An antibody Fv against a DUF3253 domain-containing protein

We start with an antibody Fv that sits across helices and a neighbouring loop of a DUF3253 domain-containing protein from Hyphomicrobiales. Every structure and binding outcome here is computed, not measured.

Target: MVDADTIRTAIRTVADEGGIGKSLCPSEVARALAGKDEKAWRLLMKPIRAVAVRMAEEGEIRLTRKGKPVDPRAFKGIYRITLGPDQC

Starting design: VH: EVKLQESGGGLVQPGGSLKLSCATSGFTFSSYSMYWVRQTPEKRLEWVAYIRYDGSSTYYPDTVKGRFTISRDNAKNTLYLQMSRLKSEDTAMYYCARGRRKSGFHYWGQGTTVTVSS VL: DIVLTQSPSSLSASLGDTITITCHASQNVYIFLSWYQQKPGNIPKLLIYKASTLQTGVPSRFSGSGSGTGFTLTISSLQPEDIATYYCQQNFYFPYTFGGGTKLEIK

Folding the sequences together gives this model.
Amino acid sequence: MVDADTIRTAIRTVADEGGIGKSLCPSEVARALAGKDEKAWRLLMKPIRAVAVRMAEEGEIRLTRKGKPVDPRAFKGIYRITLGPDQC
Amino acid sequence: EVKLQESGGGLVQPGGSLKLSCATSGFTFSSYSMYWVRQTPEKRLEWVAYIRYDGSSTYYPDTVKGRFTISRDNAKNTLYLQMSRLKSEDTAMYYCARGRRKSGFHYWGQGTTVTVSS
Amino acid sequence: DIVLTQSPSSLSASLGDTITITCHASQNVYIFLSWYQQKPGNIPKLLIYKASTLQTGVPSRFSGSGSGTGFTLTISSLQPEDIATYYCQQNFYFPYTFGGGTKLEIK
Repeated sequence: MVDADTIRTAIRTVADEGGIGKSLCPSEVARALAGKDEKAWRLLMKPIRAVAVRMAEEGEIRLTRKGKPVDPRAFKGIYRITLGPDQC
Repeated sequence: EVKLQESGGGLVQPGGSLKLSCATSGFTFSSYSMYWVRQTPEKRLEWVAYIRYDGSSTYYPDTVKGRFTISRDNAKNTLYLQMSRLKSEDTAMYYCARGRRKSGFHYWGQGTTVTVSS
Repeated sequence: DIVLTQSPSSLSASLGDTITITCHASQNVYIFLSWYQQKPGNIPKLLIYKASTLQTGVPSRFSGSGSGTGFTLTISSLQPEDIATYYCQQNFYFPYTFGGGTKLEIK
């Protein structure tokens, strides 16, 4: 069983791969935690989304759809995760 | 070509201070988190500091926490390590490294030697 | 802190041999385990990251496997240039930690 703190750590670790502006699919986090077995890592997709939403509400990450930022609490469907705030 | 070059090492007495620098080139420095890693005379490797690409976050192991401060100047493409209250156990070759938290340390400098001795 | 225990601490092998080095983590680090090679007089070189992904430019006779707490580096068809100390490193939890190293000699 994977707890929320472990999921936060995994999101930070996987998202740091590309630097500023690089996005990742949440399934990359799931596969890093549960391996290649699709039945196993798909079970993590809902817990990952819940943690990602909370991290985005706290300002640590951003959630995007089709390259555009979304409201963490008001979006549906496929999303991606990026690190970092706007670079002014 | 990515280049990392440490400087500022030397001989220092216990309780002393030293500031290391790492000059970087060949990549967009402000886009990468940076690390300091040391290798003791016994050849043990030890991570000693992390700084986020924007400087907003730093981490240290307990062995150096409160004594070492990592910092960066993104305008000068330079990474720093301020070391204070040095102990004989801090004697090592100090490397700056670029890596990703996911992938480990792909790029290392040549190192600068710090010797803490009476 | 996560302790990485490497086995063996040293070994001697013949050219052309296949050898394995193991790394045991005191806690689950998932796939976030890297392997480094340090030849005498040189800086460390990343060989493998994410347990099994070969870094660009590393010969295919190097391979890595494992997840969780148990990891293996395999070197096949040993060459003279493989004389080195090999280190594992976990990069999931701070503080990042290294194994104690495995010194490989070729006789």

HC and LC mark the antibody's heavy and light chains, each numbered sequentially. In the middle of the interface, HC Arg100, Arg101 and Lys102 of CDR-H3 face an acidic patch formed by target Asp16, Glu17 and Glu28. On one side, HC Tyr53 leans on target Ile20. On the other, mostly aromatic LC residues cover a helical surface that includes target Thr6, Ala10, Val14 and Ala32. Each trial is compared with the reference, the best design so far.

1. We begin with HC Y35Q and LC F32L. HC Tyr35 grazes target Asp16, while LC Phe32, in CDR-L1, covers target Thr13, Val14 and Ala32. Predicted affinity is far lower, and no reliable pose emerges. Leucine may cover this patch less well than a broad ring, though either mutation could be responsible.

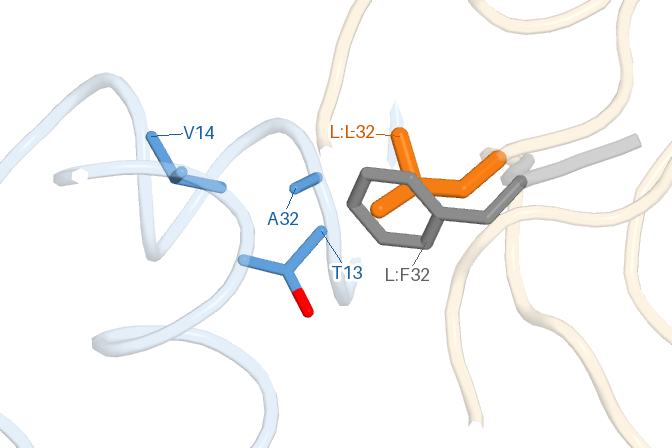
LC F32L beside target Thr13, Val14 and Ala32, with the old side chain gray, the new one orange and target residues blue. In every panel, a dashed line is a polar contact in that particular model; the discussion ignores those that don't recur across predictions.

2. Next come HC S31D, HC R100K and LC Y30D. HC Ser31 brushes target Gly19 and Ile20, HC Arg100 hydrogen-bonds to the backbone of target Glu17, and LC Tyr30 rests on target Thr6 and Leu33. The variant ranks far lower and cannot be placed with confidence. Adding carboxylates near nonpolar surfaces is one plausible cost.

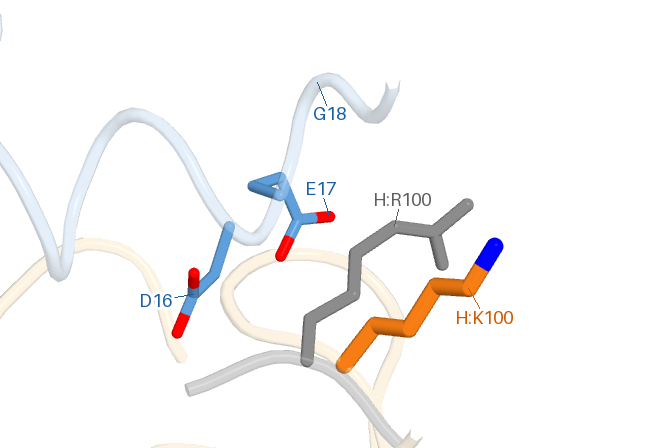
HC R100K with target Asp16, Glu17 and Gly18.

3. In CDR-H3 we try HC R101I and K102L. HC Arg101 lies against target Arg12, Thr13 and Asp16, and HC Lys102 forms salt bridges with target Glu17 and Glu28. The pair is predicted to weaken binding greatly. Without a dependable pose, we can only suspect that short aliphatic side chains replace too little of what the long, charged ones supply.

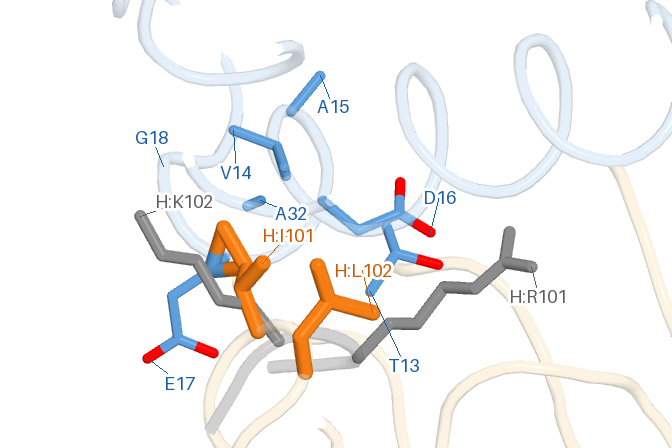
HC R101I and K102L with target Thr13 through Gly18 and Ala32.

4. This trial combines HC S30Y, HC R52S and LC Y93D. HC Ser30 skims target Ile20, HC Arg52 just reaches target Gly84 and Pro85, and LC Tyr93 rests on target Thr9. Predicted affinity is much lower, and the pose is uncertain. Losing the LC tyrosine, the firmest of these contacts, may matter.

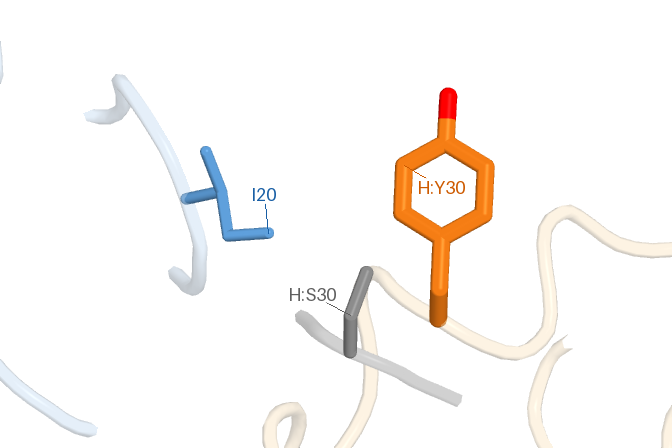
HC S30Y beside target Ile20.

5. Now consider HC S30A with LC I31T. HC Ser30 lightly touches target Ile20, and LC Ile31 sits against target Ala32. The variant ranks about the same, so the starting design remains the reference. HC Ala30 keeps its light contact, and LC Thr31 adds hydrogen bonds to the backbone of target Ala32. Other polar contacts form too, but HC Arg100 lets go of target Glu17, so gains and losses may cancel.

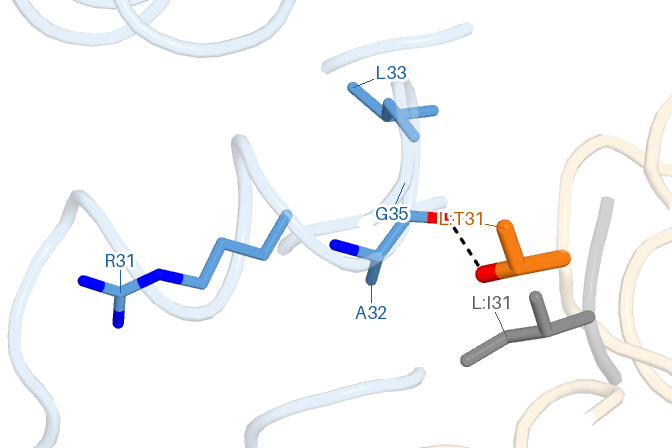
LC I31T with target Arg31, Ala32, Leu33 and Gly35.

6. We pair HC K102F with LC F94K. Besides its salt bridges, HC Lys102 lies along target Thr13 and Val14, whereas LC Phe94 has no consistent target contact. Predicted affinity is far higher, and both mutations enter the reference. HC Phe102 settles against target Val14, Glu28 and Ala32, and CDR-H1 gains hydrogen bonds to target Asp16 and the Ile20 backbone. LC Lys94 makes no lasting contact, so the ring's fit on a largely nonpolar patch is the likelier explanation, though this trial does not isolate it.

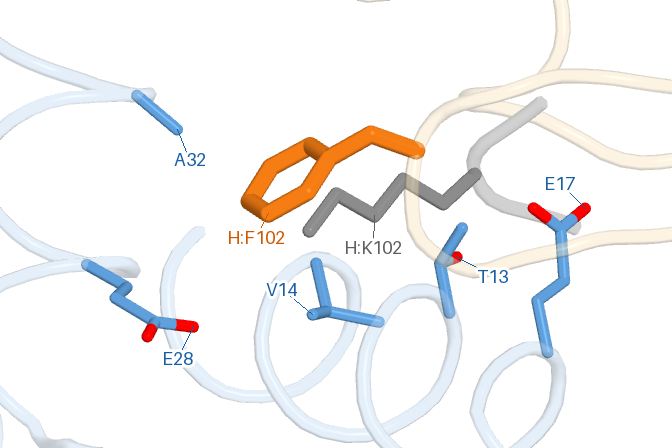
HC K102F with target Thr13, Val14, Glu17, Glu28 and Ala32.

7. In CDR-H1 we try HC S31W and Y32T. HC Ser31 shares a backbone hydrogen bond with target Ile20, while HC Tyr32 covers target Gly19 and hydrogen-bonds to target Lys22. The variant ranks lower. HC Trp31 reaches target Ile20 and Pro85 but loses the backbone bond, and HC Thr32 only grazes target Ile20. Added bulk apparently cannot replace a close fit to this loop.

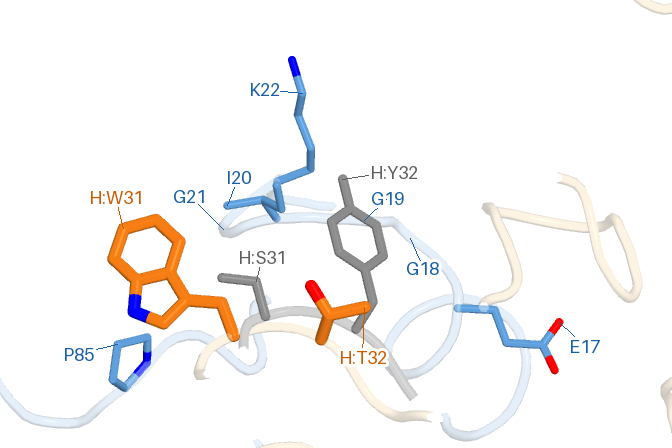
HC S31W and Y32T with target Glu17 through Lys22 and Pro85.

8. Here HC S31Y accompanies LC F92H. HC Ser31 holds target Ile20, and LC Phe92, in CDR-L3, spans target Thr6, Thr9, Ala10 and Leu33. The combination is predicted to weaken binding sharply, leaving no trustworthy pose. Histidine may be too polar for that patch, or tyrosine may disturb the loop contact.

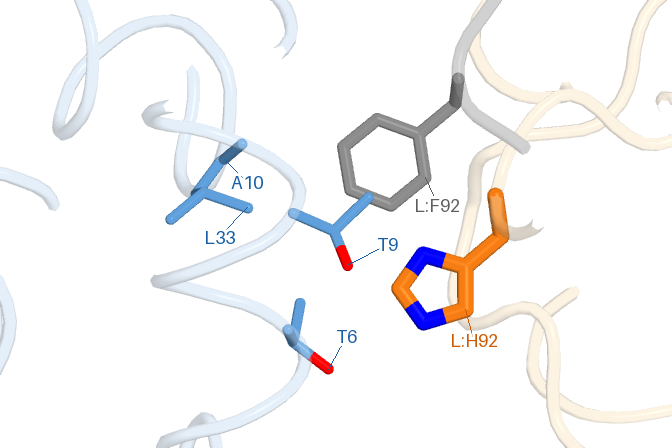
LC F92H with target Thr6, Thr9, Ala10 and Leu33.

9. Take HC R101T and LC Y93V. In the current reference, HC Arg101 hydrogen-bonds to the backbone of target Val14, Lys22 and Ser23, and LC Tyr93 still touches target Thr9. Predicted affinity is far lower, with no convincing placement. Threonine probably cannot match arginine's reach to those backbone groups, although the LC mutation may contribute.

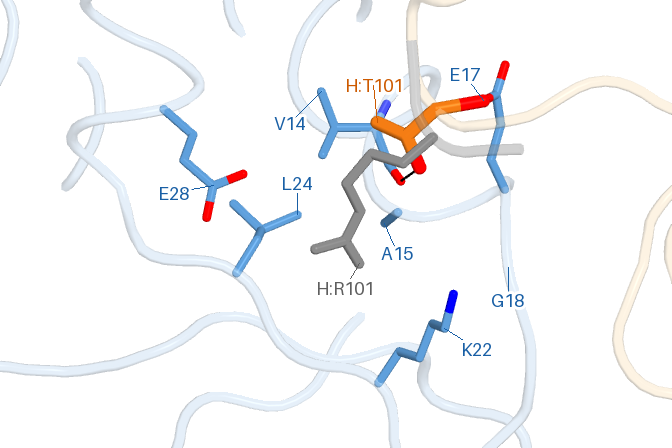
HC R101T with target Val14, Gly18, Lys22, Leu24 and Glu28.

10. The mutations now are HC Y50W, R52K and F102L. HC Tyr50 hydrogen-bonds to target Asp16, HC Arg52 brushes target Asp16 and Glu60, and HC Phe102 contacts target Val14, Glu28 and Ala32. This design ranks much lower. HC Trp50 loses the hydrogen bond, HC Lys52 has no stable contact, and HC Leu102 retains only target Val14. The reduced coverage suggests that hydrophobicity alone is insufficient at HC position 102, but the CDR-H2 mutations cloud that reading.

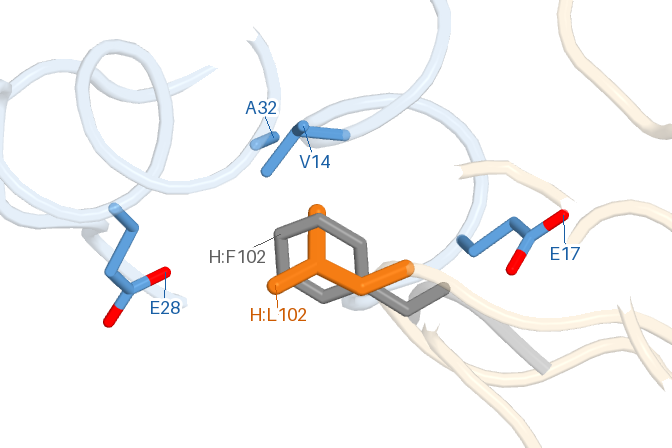
HC F102L with target Val14, Glu17, Glu28 and Ala32.

11. We turn to HC S33W, Y53P and R100Q. HC Ser33 hydrogen-bonds to target Asp16, HC Tyr53 lies on target Ile20 and Leu83, and HC Arg100 skims target Glu17. Together they are predicted to weaken binding greatly. All three new residues touch the target, but the pose shifts, HC Pro53 misses target Leu83, and HC Arg101 leaves target Val14 and Gly18. The bulky tryptophan or the rigid proline may force that rearrangement.

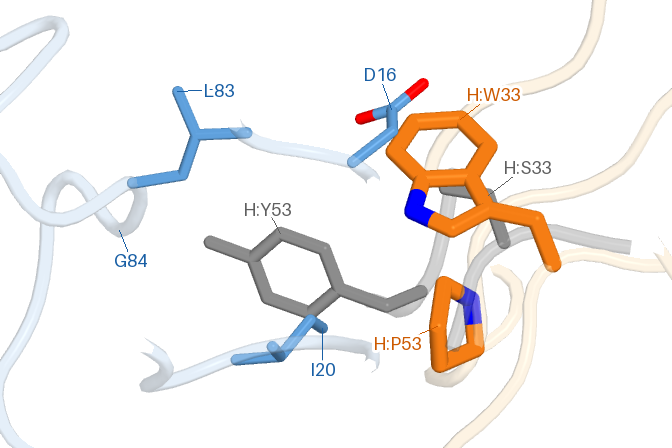
HC Y53P and S33W with target Asp16, Ile20, Leu83 and Gly84.

12. Next are HC S33A, Y50F and H106F. HC Ser33 and Tyr50 both hydrogen-bond to target Asp16, while HC His106 has no lasting target contact. The variant ranks higher and becomes the reference, with all three mutations. Both hydrogen bonds disappear, but HC Ala33 sits against target Asp16, HC Phe50 grazes it, and HC Arg52 now forms a salt bridge with it. Removing the hydroxyls may free the carboxylate for arginine. The contacts reveal no role for HC Phe106.

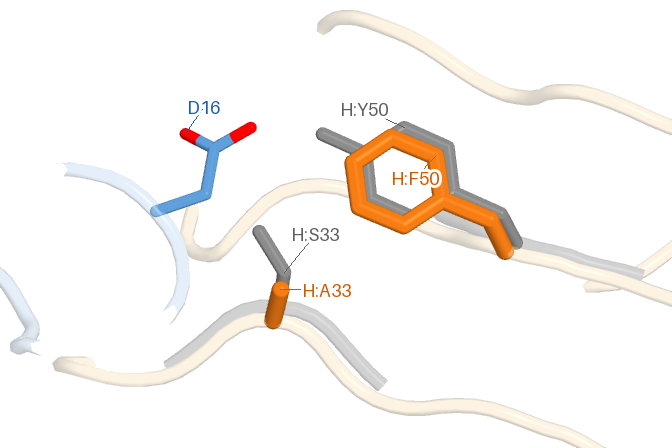
HC Y50F and S33A beside target Asp16.

13. Back in CDR-H1, we try HC S31T and Y32E. HC Ser31 bonds to the backbone of target Ile20, and HC Tyr32 now covers target Gly18 and Gly19. Predicted affinity is much lower, and the pose is unresolved. A flexible carboxylate is probably a poor substitute for a ring against glycines, particularly near acidic target residues.

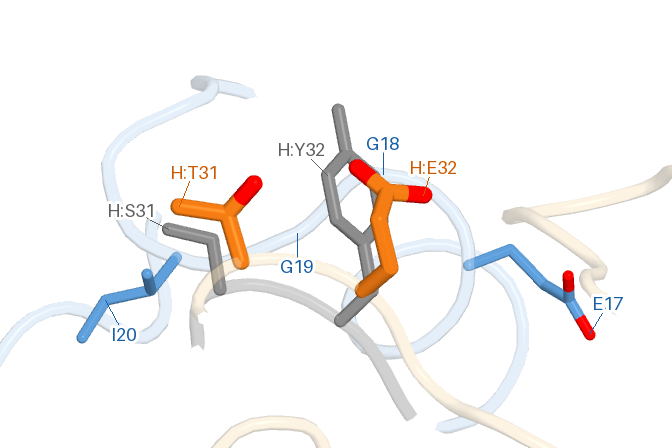
HC S31T and Y32E, overlaid on the reference pose, with target Glu17 through Ile20.

14. This trial joins HC Y32N and Y35D. HC Tyr32 rests on the target's glycine pair, and HC Tyr35 just reaches target Glu17. The result ranks far lower. Neither replacement keeps a steady contact, and HC Arg101 loses target Gly18. New LC hydrogen bonds to target Thr13 and Glu17 apparently cannot make up for the missing rings.

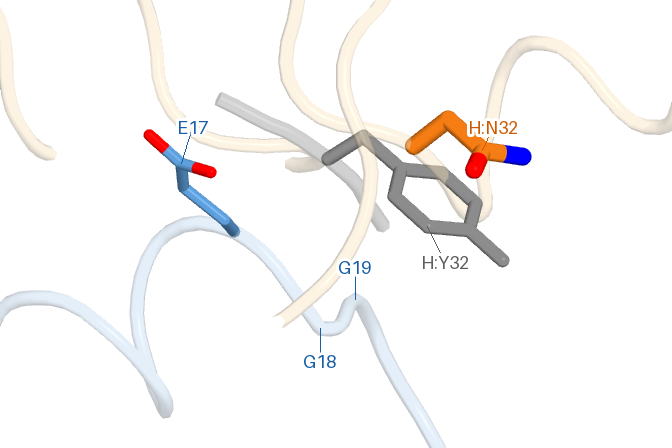
HC Y32N with target Glu17, Gly18 and Gly19.

15. Consider HC S31E, HC Y32L and LC F92K. The two HC residues hold the target loop from Gly18 to Ile20, and LC Phe92 covers target Thr6, Thr9, Ala10 and Leu33. The set is predicted to weaken binding markedly and yields no reliable pose. Burying lysine on a largely nonpolar patch could be costly, as could disturbing CDR-H1.

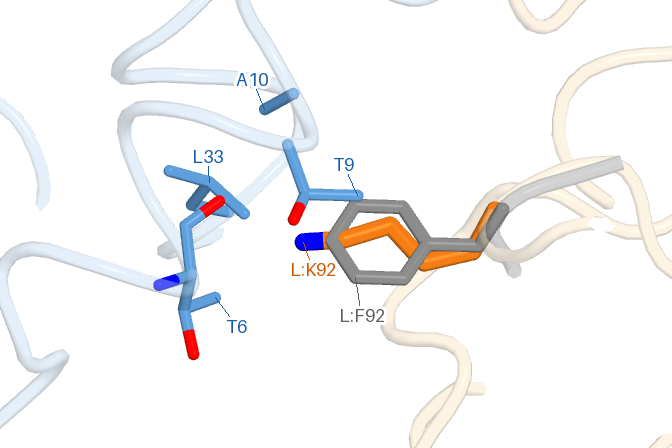
LC F92K, overlaid on the reference pose, with target Thr6, Thr9, Ala10 and Leu33.

The best design comes from trial 12 and carries HC S33A, Y50F, K102F and H106F with LC F94K. It ranks far higher than the start, and its interface is modelled with confidence.

Final design: VH: EVKLQESGGGLVQPGGSLKLSCATSGFTFSSYAMYWVRQTPEKRLEWVAFIRYDGSSTYYPDTVKGRFTISRDNAKNTLYLQMSRLKSEDTAMYYCARGRRFSGFFYWGQGTTVTVSS VL: DIVLTQSPSSLSASLGDTITITCHASQNVYIFLSWYQQKPGNIPKLLIYKASTLQTGVPSRFSGSGSGTGFTLTISSLQPEDIATYYCQQNFYKPYTFGGGTKLEIK

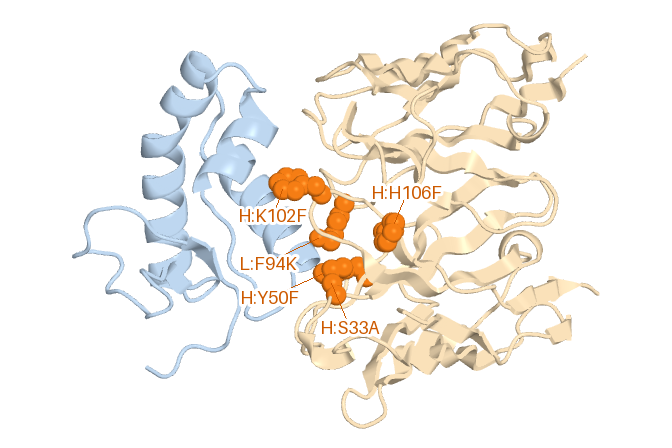
The final complex, with the target pale blue, the binder pale orange and side chains that differ from the start as orange spheres.

So what does this target want? In CDR-H3, the predictions favor an aromatic ring at HC 102 against target Val14 and Ala32, and arginine at HC 101, reaching target Glu28 and the backbone of Lys22 and Ser23. Around target Asp16, they favor a small HC Ala33 and a nonpolar HC Phe50, with HC Arg52 supplying the charge. The target's Gly18 to Ile20 loop is best served by a small HC Ser31 and the rings of HC Tyr32 and Tyr53, while LC Tyr30, Phe32, Phe92 and Tyr93 cover the helices.

The predictions disfavor trading these contacting rings for smaller or charged side chains, shortening HC Arg101, and adding bulk at HC 31 or 33. Because every trial combines mutations, each preference at a single position remains an inference.